# Tuning a nanobody against a Mycobacteriales monooxygenase

Our target is a monooxygenase from Mycobacteriales: MAIIGSYERHPDLGCEAVVFLDEESDACVQLQRDLPGGPRAAEYCLTTGASAPVYDAVTQWRRVDDRFEFALVPRAARLFGDEVISFDVIAGDDVTVDELAEHVERLLR

Our starting binder is a nanobody: QVQLVESGGGLVQAGDSLRLSCAASGRTAIPLVMAWFRQAPGKEREFVAAIELGDGNTYYADSVRGRFTISKDNAKNTVNLRMNSLKSEDTAIYYCAASPLLLGDKIGLEYAYKYWGQGTQVTVSS

Predicted complex (target, then binder):
Amino acid sequence: MAIIGSYERHPDLGCEAVVFLDEESDACVQLQRDLPGGPRAAEYCLTTGASAPVYDAVTQWRRVDDRFEFALVPRAARLFGDEVISFDVIAGDDVTVDELAEHVERLLR
Amino acid sequence: QVQLVESGGGLVQAGDSLRLSCAASGRTAIPLVMAWFRQAPGKEREFVAAIELGDGNTYYADSVRGRFTISKDNAKNTVNLRMNSLKSEDTAIYYCAASPLLLGDKIGLEYAYKYWGQGTQVTVSS
């Protein structure tokens, strides 16, 4: 399953996001965090748009080539139906897979 | 891109009810928040109501709370605005808006929404 990854920075809204989207099914995994200095900049959330967002939802993550894997806290695993989510990433416009990984690392700390 | 299409506008009498619908489609982003804004002649566009699609939490402008209800149809990526007890002051073009971001306390701010429909006219006569 190939997923389009993108990065968005929104200074006017004070946040940034990494978005992983399966265009065929419209399934989505999104990491969102306030920019440094914002009121919630100490935590991030993980959301799919189908359930409540979960803050600080990732216990560990890794990348091997273009495959991204995220291990989830129990509450997120129950809501998303998996203890680990993983997918092969195709970089969207104006970003590389390496850059997406750097953004993920930064958003997760 | 997300495309938004509003429907359900029209001419009604004060005190009547009306239901607006907004259908979202597109392949490059999933809306996390959908909202209604309205613009009366000669005024700035103002927030009416919003819904977070993941958990269904709803938000309303003070001027419509208790009269308007925003809801979602989980199967169709469609958001509805049921407007009861309409007043002449509710006359406006109503716009559907969507954001691919969670907005927190910015949920009522026009500039927070990336995608906009073309609008549907609601006219409430005395």

The site is a set of target strands and their neighboring loops. The strands carry His10, Leu21, Asp26, Gln30, Gln32 and Thr47, while the loops supply Asp12, Leu13 and the stretch from Thr48 to Pro53. At the start, the nanobody's CDR1 rests by target Asp26, its CDR2 meets target Ala52, and its CDR3 backbone hydrogen-bonds to target Gln30 and Gln32.

Every structure here is modeled, so take each effect on binding as a prediction rather than a measurement. Numbering is sequential along each chain and follows no antibody scheme. All mutations are in the nanobody, and each trial is compared with the parent, the best design so far.

## Trial 1: R27D and T28V

We begin in CDR1 with R27D and T28V, and predicted affinity is lower. In the parent, Arg27 and Thr28 just graze target Leu21 and Glu23. An aspartate might repel that glutamate, but the mutant cannot be placed reliably on the target, so this remains a guess.

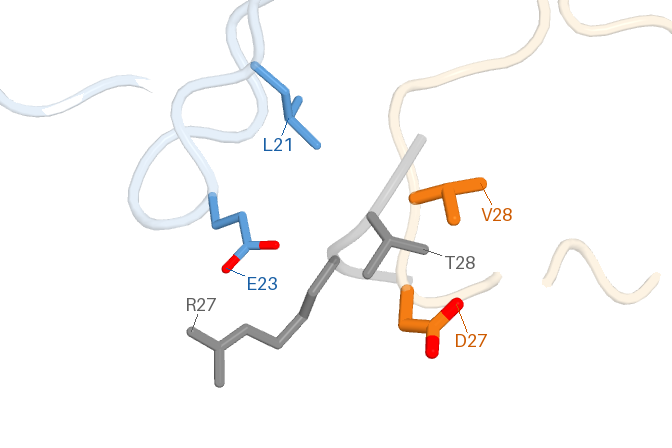
R27D and T28V near target Leu21 and Glu23, with old side chains in gray, new ones in orange and target residues in blue. Here and below, any dashes link polar atoms that lie close in one sampled model; the text counts only contacts that most of the models share.

## Trial 2: G26F and L32V

The pair G26F and L32V is computed to be unfavorable. Within CDR1, Gly26 lightly touches target Asp26, and Leu32 brushes target Gln30, Thr47 and Gly49. One mutation adds bulk and the other trims it, but with no dependable model of the new complex, we cannot tell which matters.

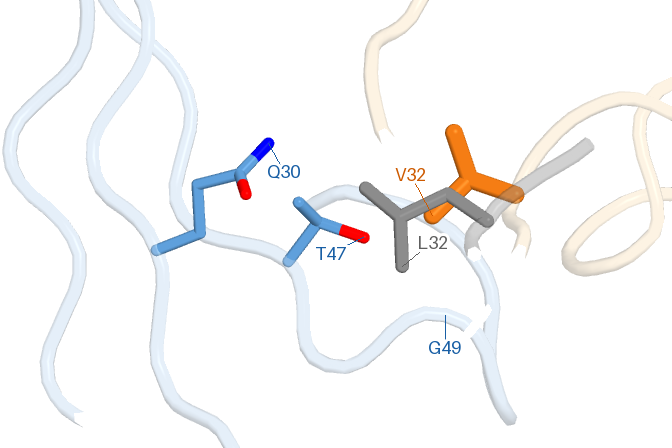
L32V beside target Gln30, Thr47 and Gly49.

## Trial 3: P100M and Y111E

With P100M and Y111E in CDR3, predicted affinity is lower. The parent's Pro100 backbone bonds to target Gln30, and Tyr111 lies against target Asp12 and Leu13. Glutamate would plausibly suit neither an acidic neighbor nor a greasy one, though the mutant's placement is too uncertain to show this.

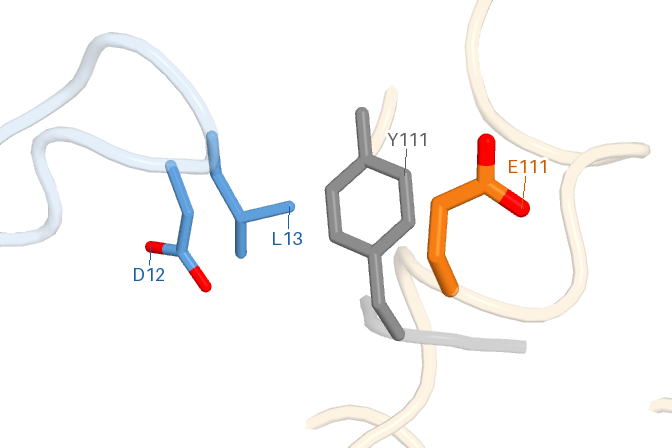
Y111E beside target Asp12 and Leu13.

## Trial 4: D55S and G56R

In CDR2 we have D55S and G56R, and predicted affinity is higher. Ser55 rests on target Ala52, as the aspartate does in the parent, and position 56 has no lasting contact before or after. The contacts leave the gain unexplained, although losing a negative charge and adding a positive one may suit this acidic target. Both mutations go forward.

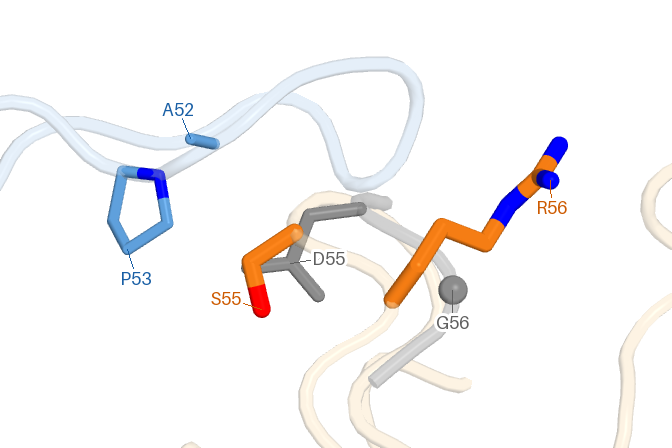
D55S and G56R with target Ala52 and Pro53.

## Trial 5: G26K and A29Y

Combining G26K with A29Y gives lower predicted affinity. Position 26 loses its faint contact with target Asp26. Ala29 sits against that same aspartate, whereas Tyr29 only skims target Leu21, and the nanobody's Ile30 meets the aspartate instead. The larger side chains may be shifting CDR1.

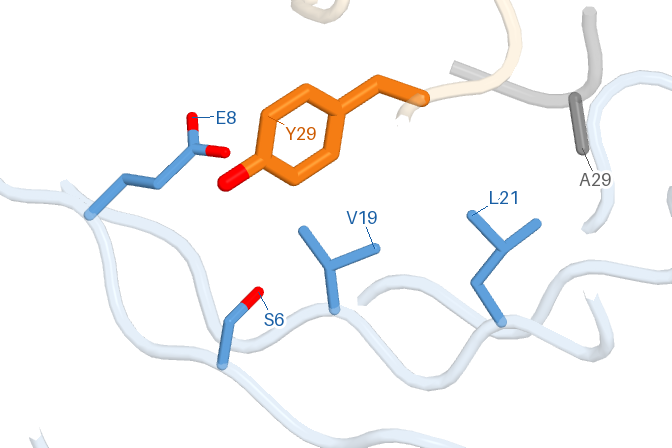
A29Y near target Glu8, Val19 and Leu21, with the old binder laid onto the new pose.

## Trial 6: P100G

On its own, P100G is computed to be favorable. The backbone hydrogen bond to target Gln30 persists, and over in CDR1, Ile30 gains contact with target Asp26. Proline restricts the backbone and glycine frees it, so CDR3 may settle more comfortably against the strand. Gly100 joins the parent.

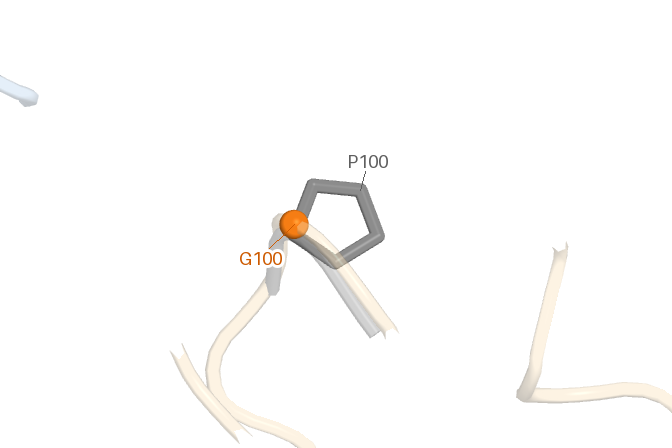
P100G, with no target residue close enough to be drawn.

## Trial 7: R27Y

R27Y leaves predicted affinity about the same. Arg27 lies against target Glu23, while tyrosine makes glancing contacts with target Leu21, Glu23 and Asp26. Elsewhere, Tyr111 picks up target Asp12. The gains and losses may simply cancel, and the parent keeps its arginine.

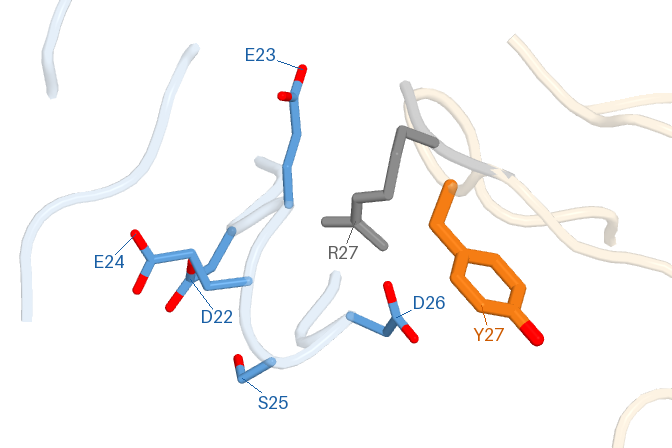
R27Y beside the target stretch from Asp22 to Asp26.

## Trial 8: R27F and L53G

For R27F with L53G, predicted affinity is lower. Phe27 gives up the contact with target Glu23 and finds no steady replacement. Position 53 still grazes target Gly49, but glycine may leave CDR2 less well supported. Either mutation could be responsible.

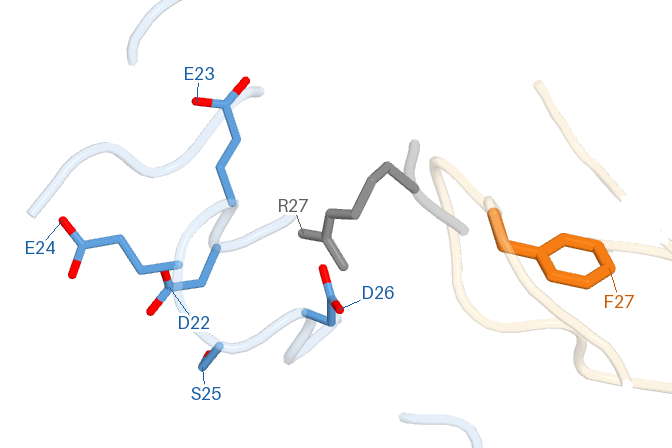
R27F beside target residues Asp22 through Asp26.

## Trial 9: G26I and L101Y

Together, G26I and L101Y are computed to be unfavorable. Leu101 nestles against target His10, Cys15 and Gln32. Tyrosine keeps those partners, reaches target Ala17 and hydrogen-bonds to target Glu8 and His10, while Ile26 loses a faint touch on target Asp26.

So a richer set of contacts does not account for the result. Burying a hydroxyl may cost more than its bonds return, or CDR1 may need the flexibility of Gly26.

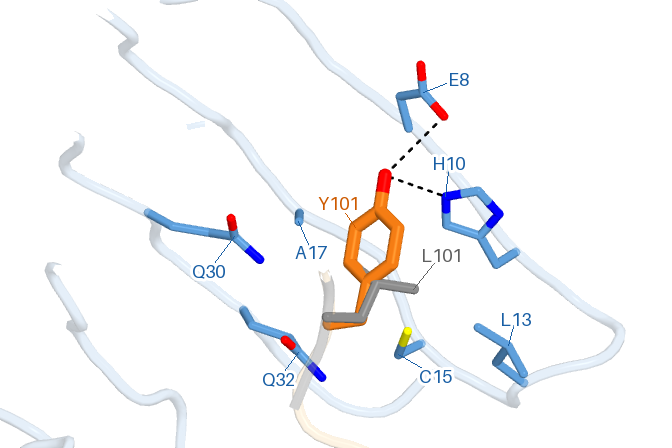
L101Y among target Glu8, His10, Cys15, Ala17 and Gln32.

## Trial 10: T28V and S55E

Next come T28V and S55E, and predicted affinity is much lower. Val28 remains at the fringe, and Glu55 extends from target Ala52 to Pro53. Tyr111 gains target Asp12, but Ile30 loses both target Leu21 and Asp26. That lost packing could matter, as could returning a negative charge to position 55.

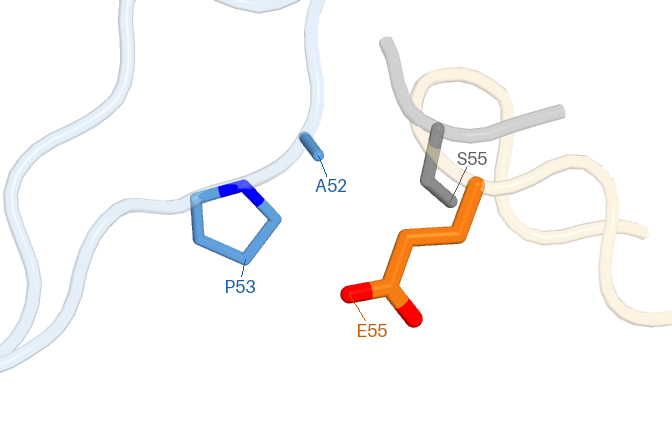
S55E beside target Ala52 and Pro53.

## Trial 11: L102T

The single mutation L102T is computed to be strongly unfavorable. Threonine retains the backbone bond to target Gln32 and the contact with target Pro53, and even adds a hydrogen bond to that glutamine. A likely reading is that this spot rewards leucine's nonpolar bulk, which a small polar side chain cannot replace.

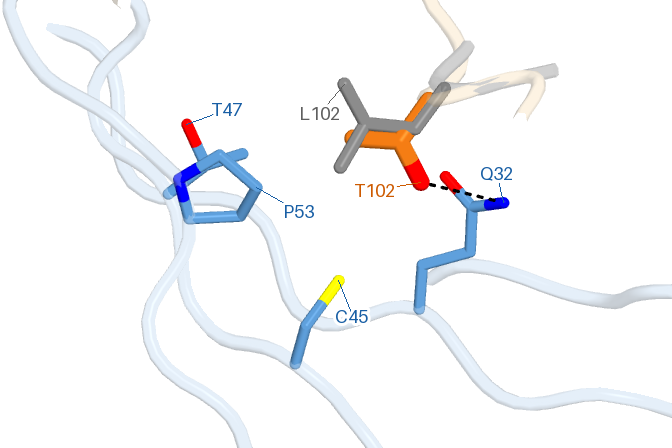
L102T among target Gln32, Cys45, Thr47 and Pro53.

## Trial 12: L32F and S55P

With L32F and S55P, predicted affinity is far lower. Where leucine makes only light contact, Phe32 presses against target Cys28, Gln30 and Thr47 through Gly49. Pro55 stays on target Ala52 and Tyr111 gains target Asp12, but Leu101 loses target Gln32. The ring may wedge the interface apart, or proline may strain CDR2.

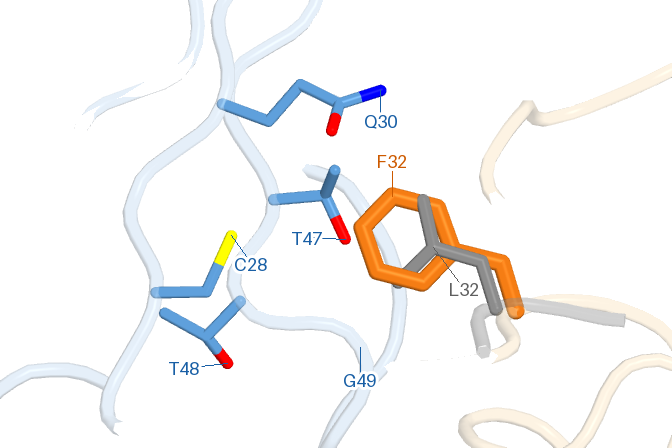
L32F with target Cys28, Gln30, Thr47, Thr48 and Gly49.

## Trial 13: G100L

G100L lowers predicted affinity. The backbone bond to target Gln30 survives, and the nanobody's Lys114 gains a salt bridge with target Asp12, but Ile30 comes off target Leu21. Glycine now outperforms both proline and leucine here, which suggests that flexibility or small size is what counts.

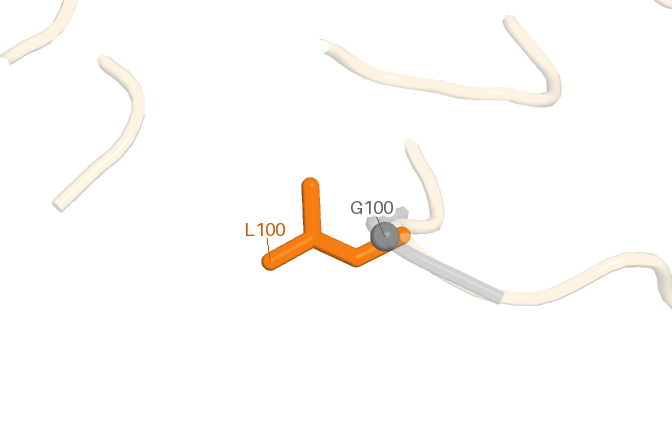
G100L, with no target residue near enough to appear.

## Trial 14: L32S

When we make L32S, predicted affinity is much lower. Serine brushes the same target residues as leucine: Gln30, Thr47 and Gly49. Look farther away, though, and Ile30 loses target Leu21 while Ser55 loses target Ala52. Leucine may therefore brace both CDR1 and CDR2, despite its modest direct contact.

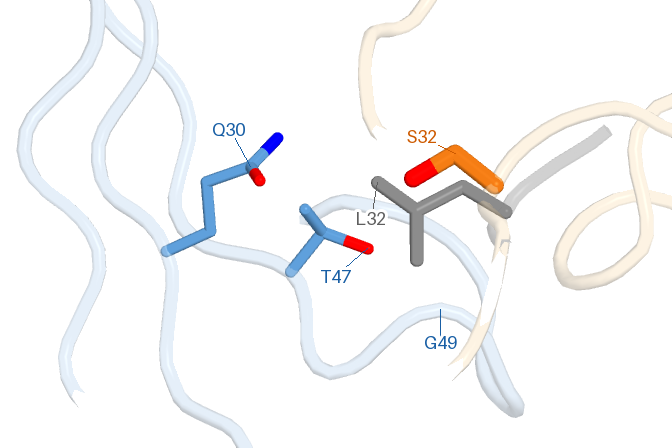
L32S near target Gln30, Thr47 and Gly49.

## Trial 15: L102F

L102F is computed to be unfavorable. Phenylalanine preserves the backbone bond to target Gln32 and the packing against target Pro53, and adds target Thr47. It costs less than threonine does, consistent with a spot that prefers a hydrophobic side chain but fits leucine better than a broad ring.

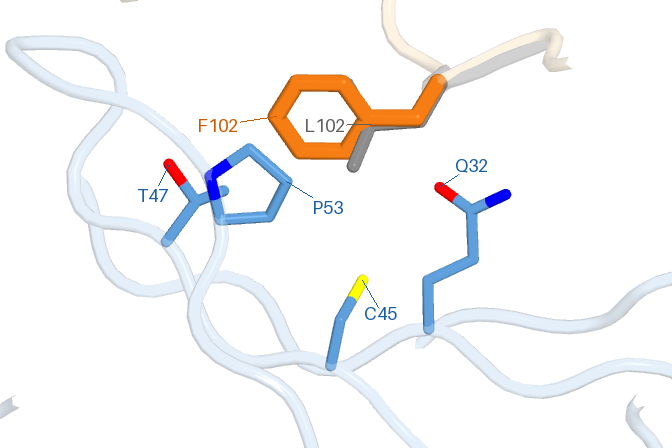
L102F among target Gln32, Cys45, Thr47 and Pro53.

## Trial 16: T28V and L53V

Pair T28V with L53V, and predicted affinity is essentially unchanged. Position 28 shifts its light touch from target Leu21 to Asp26, and Ala29 replaces Ile30 against that aspartate. Val53 grazes target Gly49 just as leucine does. The parent stays, and the tolerance of T28V here hints that S55E is the larger problem in trial 10.

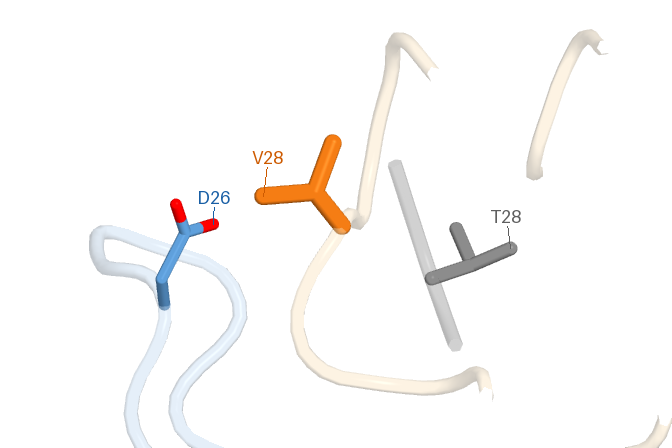
T28V near target Asp26, with the old binder laid onto the new pose.

## Trial 17: R27V and P31I

With R27V and P31I, predicted affinity is higher. Position 27 trades target Glu23 for Leu21, a natural partner for valine, while position 31 has no steady target contact in either form. Ile30 lets go of target Asp26, but that aspartate now hydrogen-bonds to the Thr28 side chain and to the backbones of Thr28 and Ala29.

CDR1 appears to reseat itself, perhaps through the new packing, the removal of proline, or both. We carry both mutations forward.

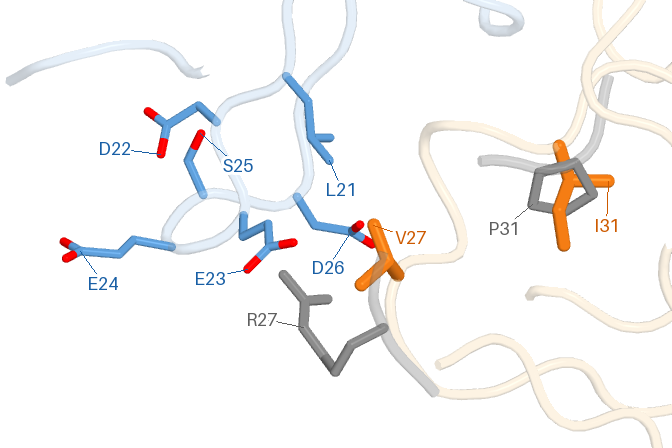
R27V and P31I with the target stretch from Leu21 to Asp26.

## Trial 18: A29N and Y111I

The combination of A29N and Y111I is computed to be unfavorable. Asn29 bonds to the backbone of target Asp26 and Ala27, but the bonds from Thr28 and the position 29 backbone to that aspartate disappear. So does a backbone bond between Gly54 and target Gly49. Ile111 keeps tyrosine's partners, target Asp12 and Leu13. The disrupted network is a plausible cause, though neither mutation is tested alone.

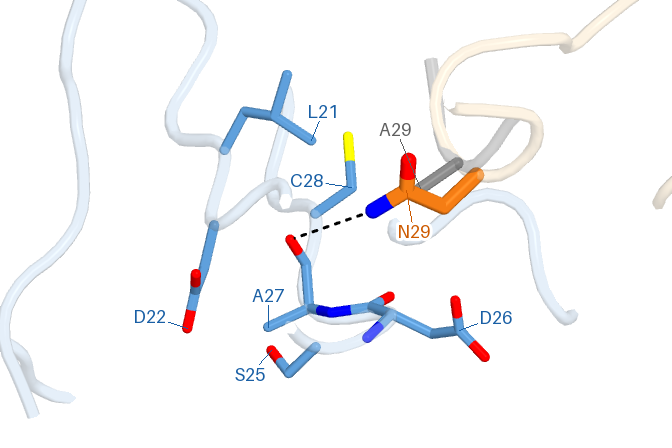
A29N near target Asp26, Ala27 and Cys28.

## Trial 19: G54D and G100L

G54D with G100L makes predicted affinity far lower. Asp54 lies against target Ser51 and Ala52 in place of glycine's backbone bond to target Gly49, and Ser55 loses target Ala52. Leu100 still bonds to target Gln30. G100L alone gives a smaller setback on an earlier parent, so the aspartate's bulk or charge probably adds to the loss.

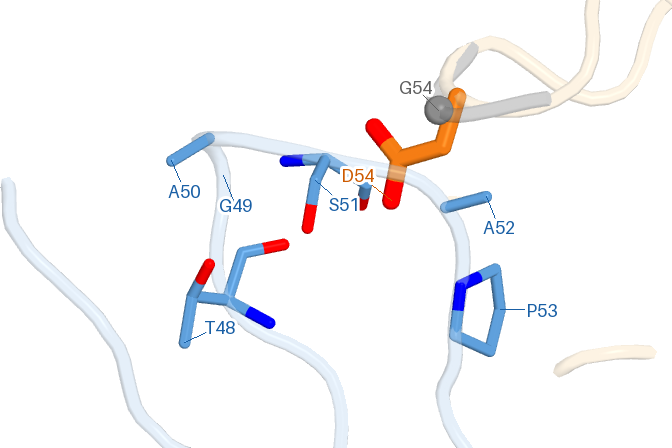
G54D beside the target loop from Thr48 to Pro53.

## What the predictions favor

The best design carries R27V, P31I, D55S, G56R and P100G. Its interface is modeled with confidence, and its predicted affinity is far higher than that of the starting nanobody.

Here is its sequence: QVQLVESGGGLVQAGDSLRLSCAASGVTAIILVMAWFRQAPGKEREFVAAIELGSRNTYYADSVRGRFTISKDNAKNTVNLRMNSLKSEDTAIYYCAASGLLLGDKIGLEYAYKYWGQGTQVTVSS

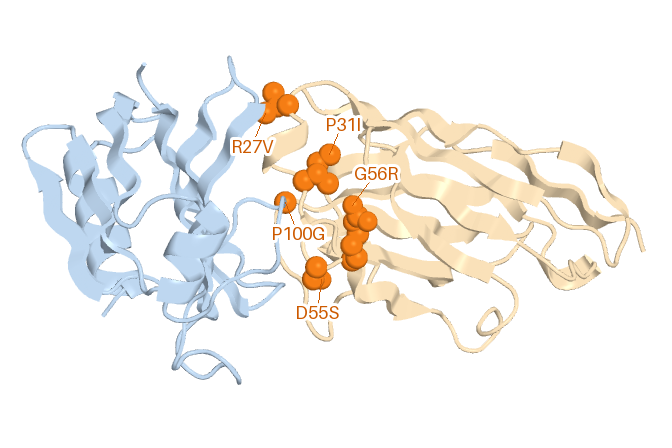
The whole final complex, with the target in pale blue, the binder in pale orange and side chains that differ from the start as orange spheres.

The predictions favor a binder that offers this target backbone hydrogen bonds, supported by moderately sized nonpolar side chains. In CDR3, that means glycine at 100 and leucine at 102, bonding to target Gln30 and Gln32. Leu101 covers target His10 and Cys15, Lys106 meets target Leu13, and Tyr111 lies on target Asp12 and Leu13, although no trial isolates what those three positions need.

In CDR1, the favored arrangement puts Val27 and Ile30 against target Leu21, the compact Thr28 and Ala29 at target Asp26, and Leu32 on target Thr47. In CDR2, it keeps the small Gly54 and Ser55 against target Gly49 and Ala52.

The predictions argue against small polar replacements for Leu32 or Leu102, phenylalanine at 102, and proline or leucine at 100. More tentatively, since the evidence comes from paired mutations, they discourage acidic residues at 54 and 55 and extra bulk at 26, 29 and 32. They give little reason to chase an added contact when it costs the packing and backbone bonds that already seat the loops.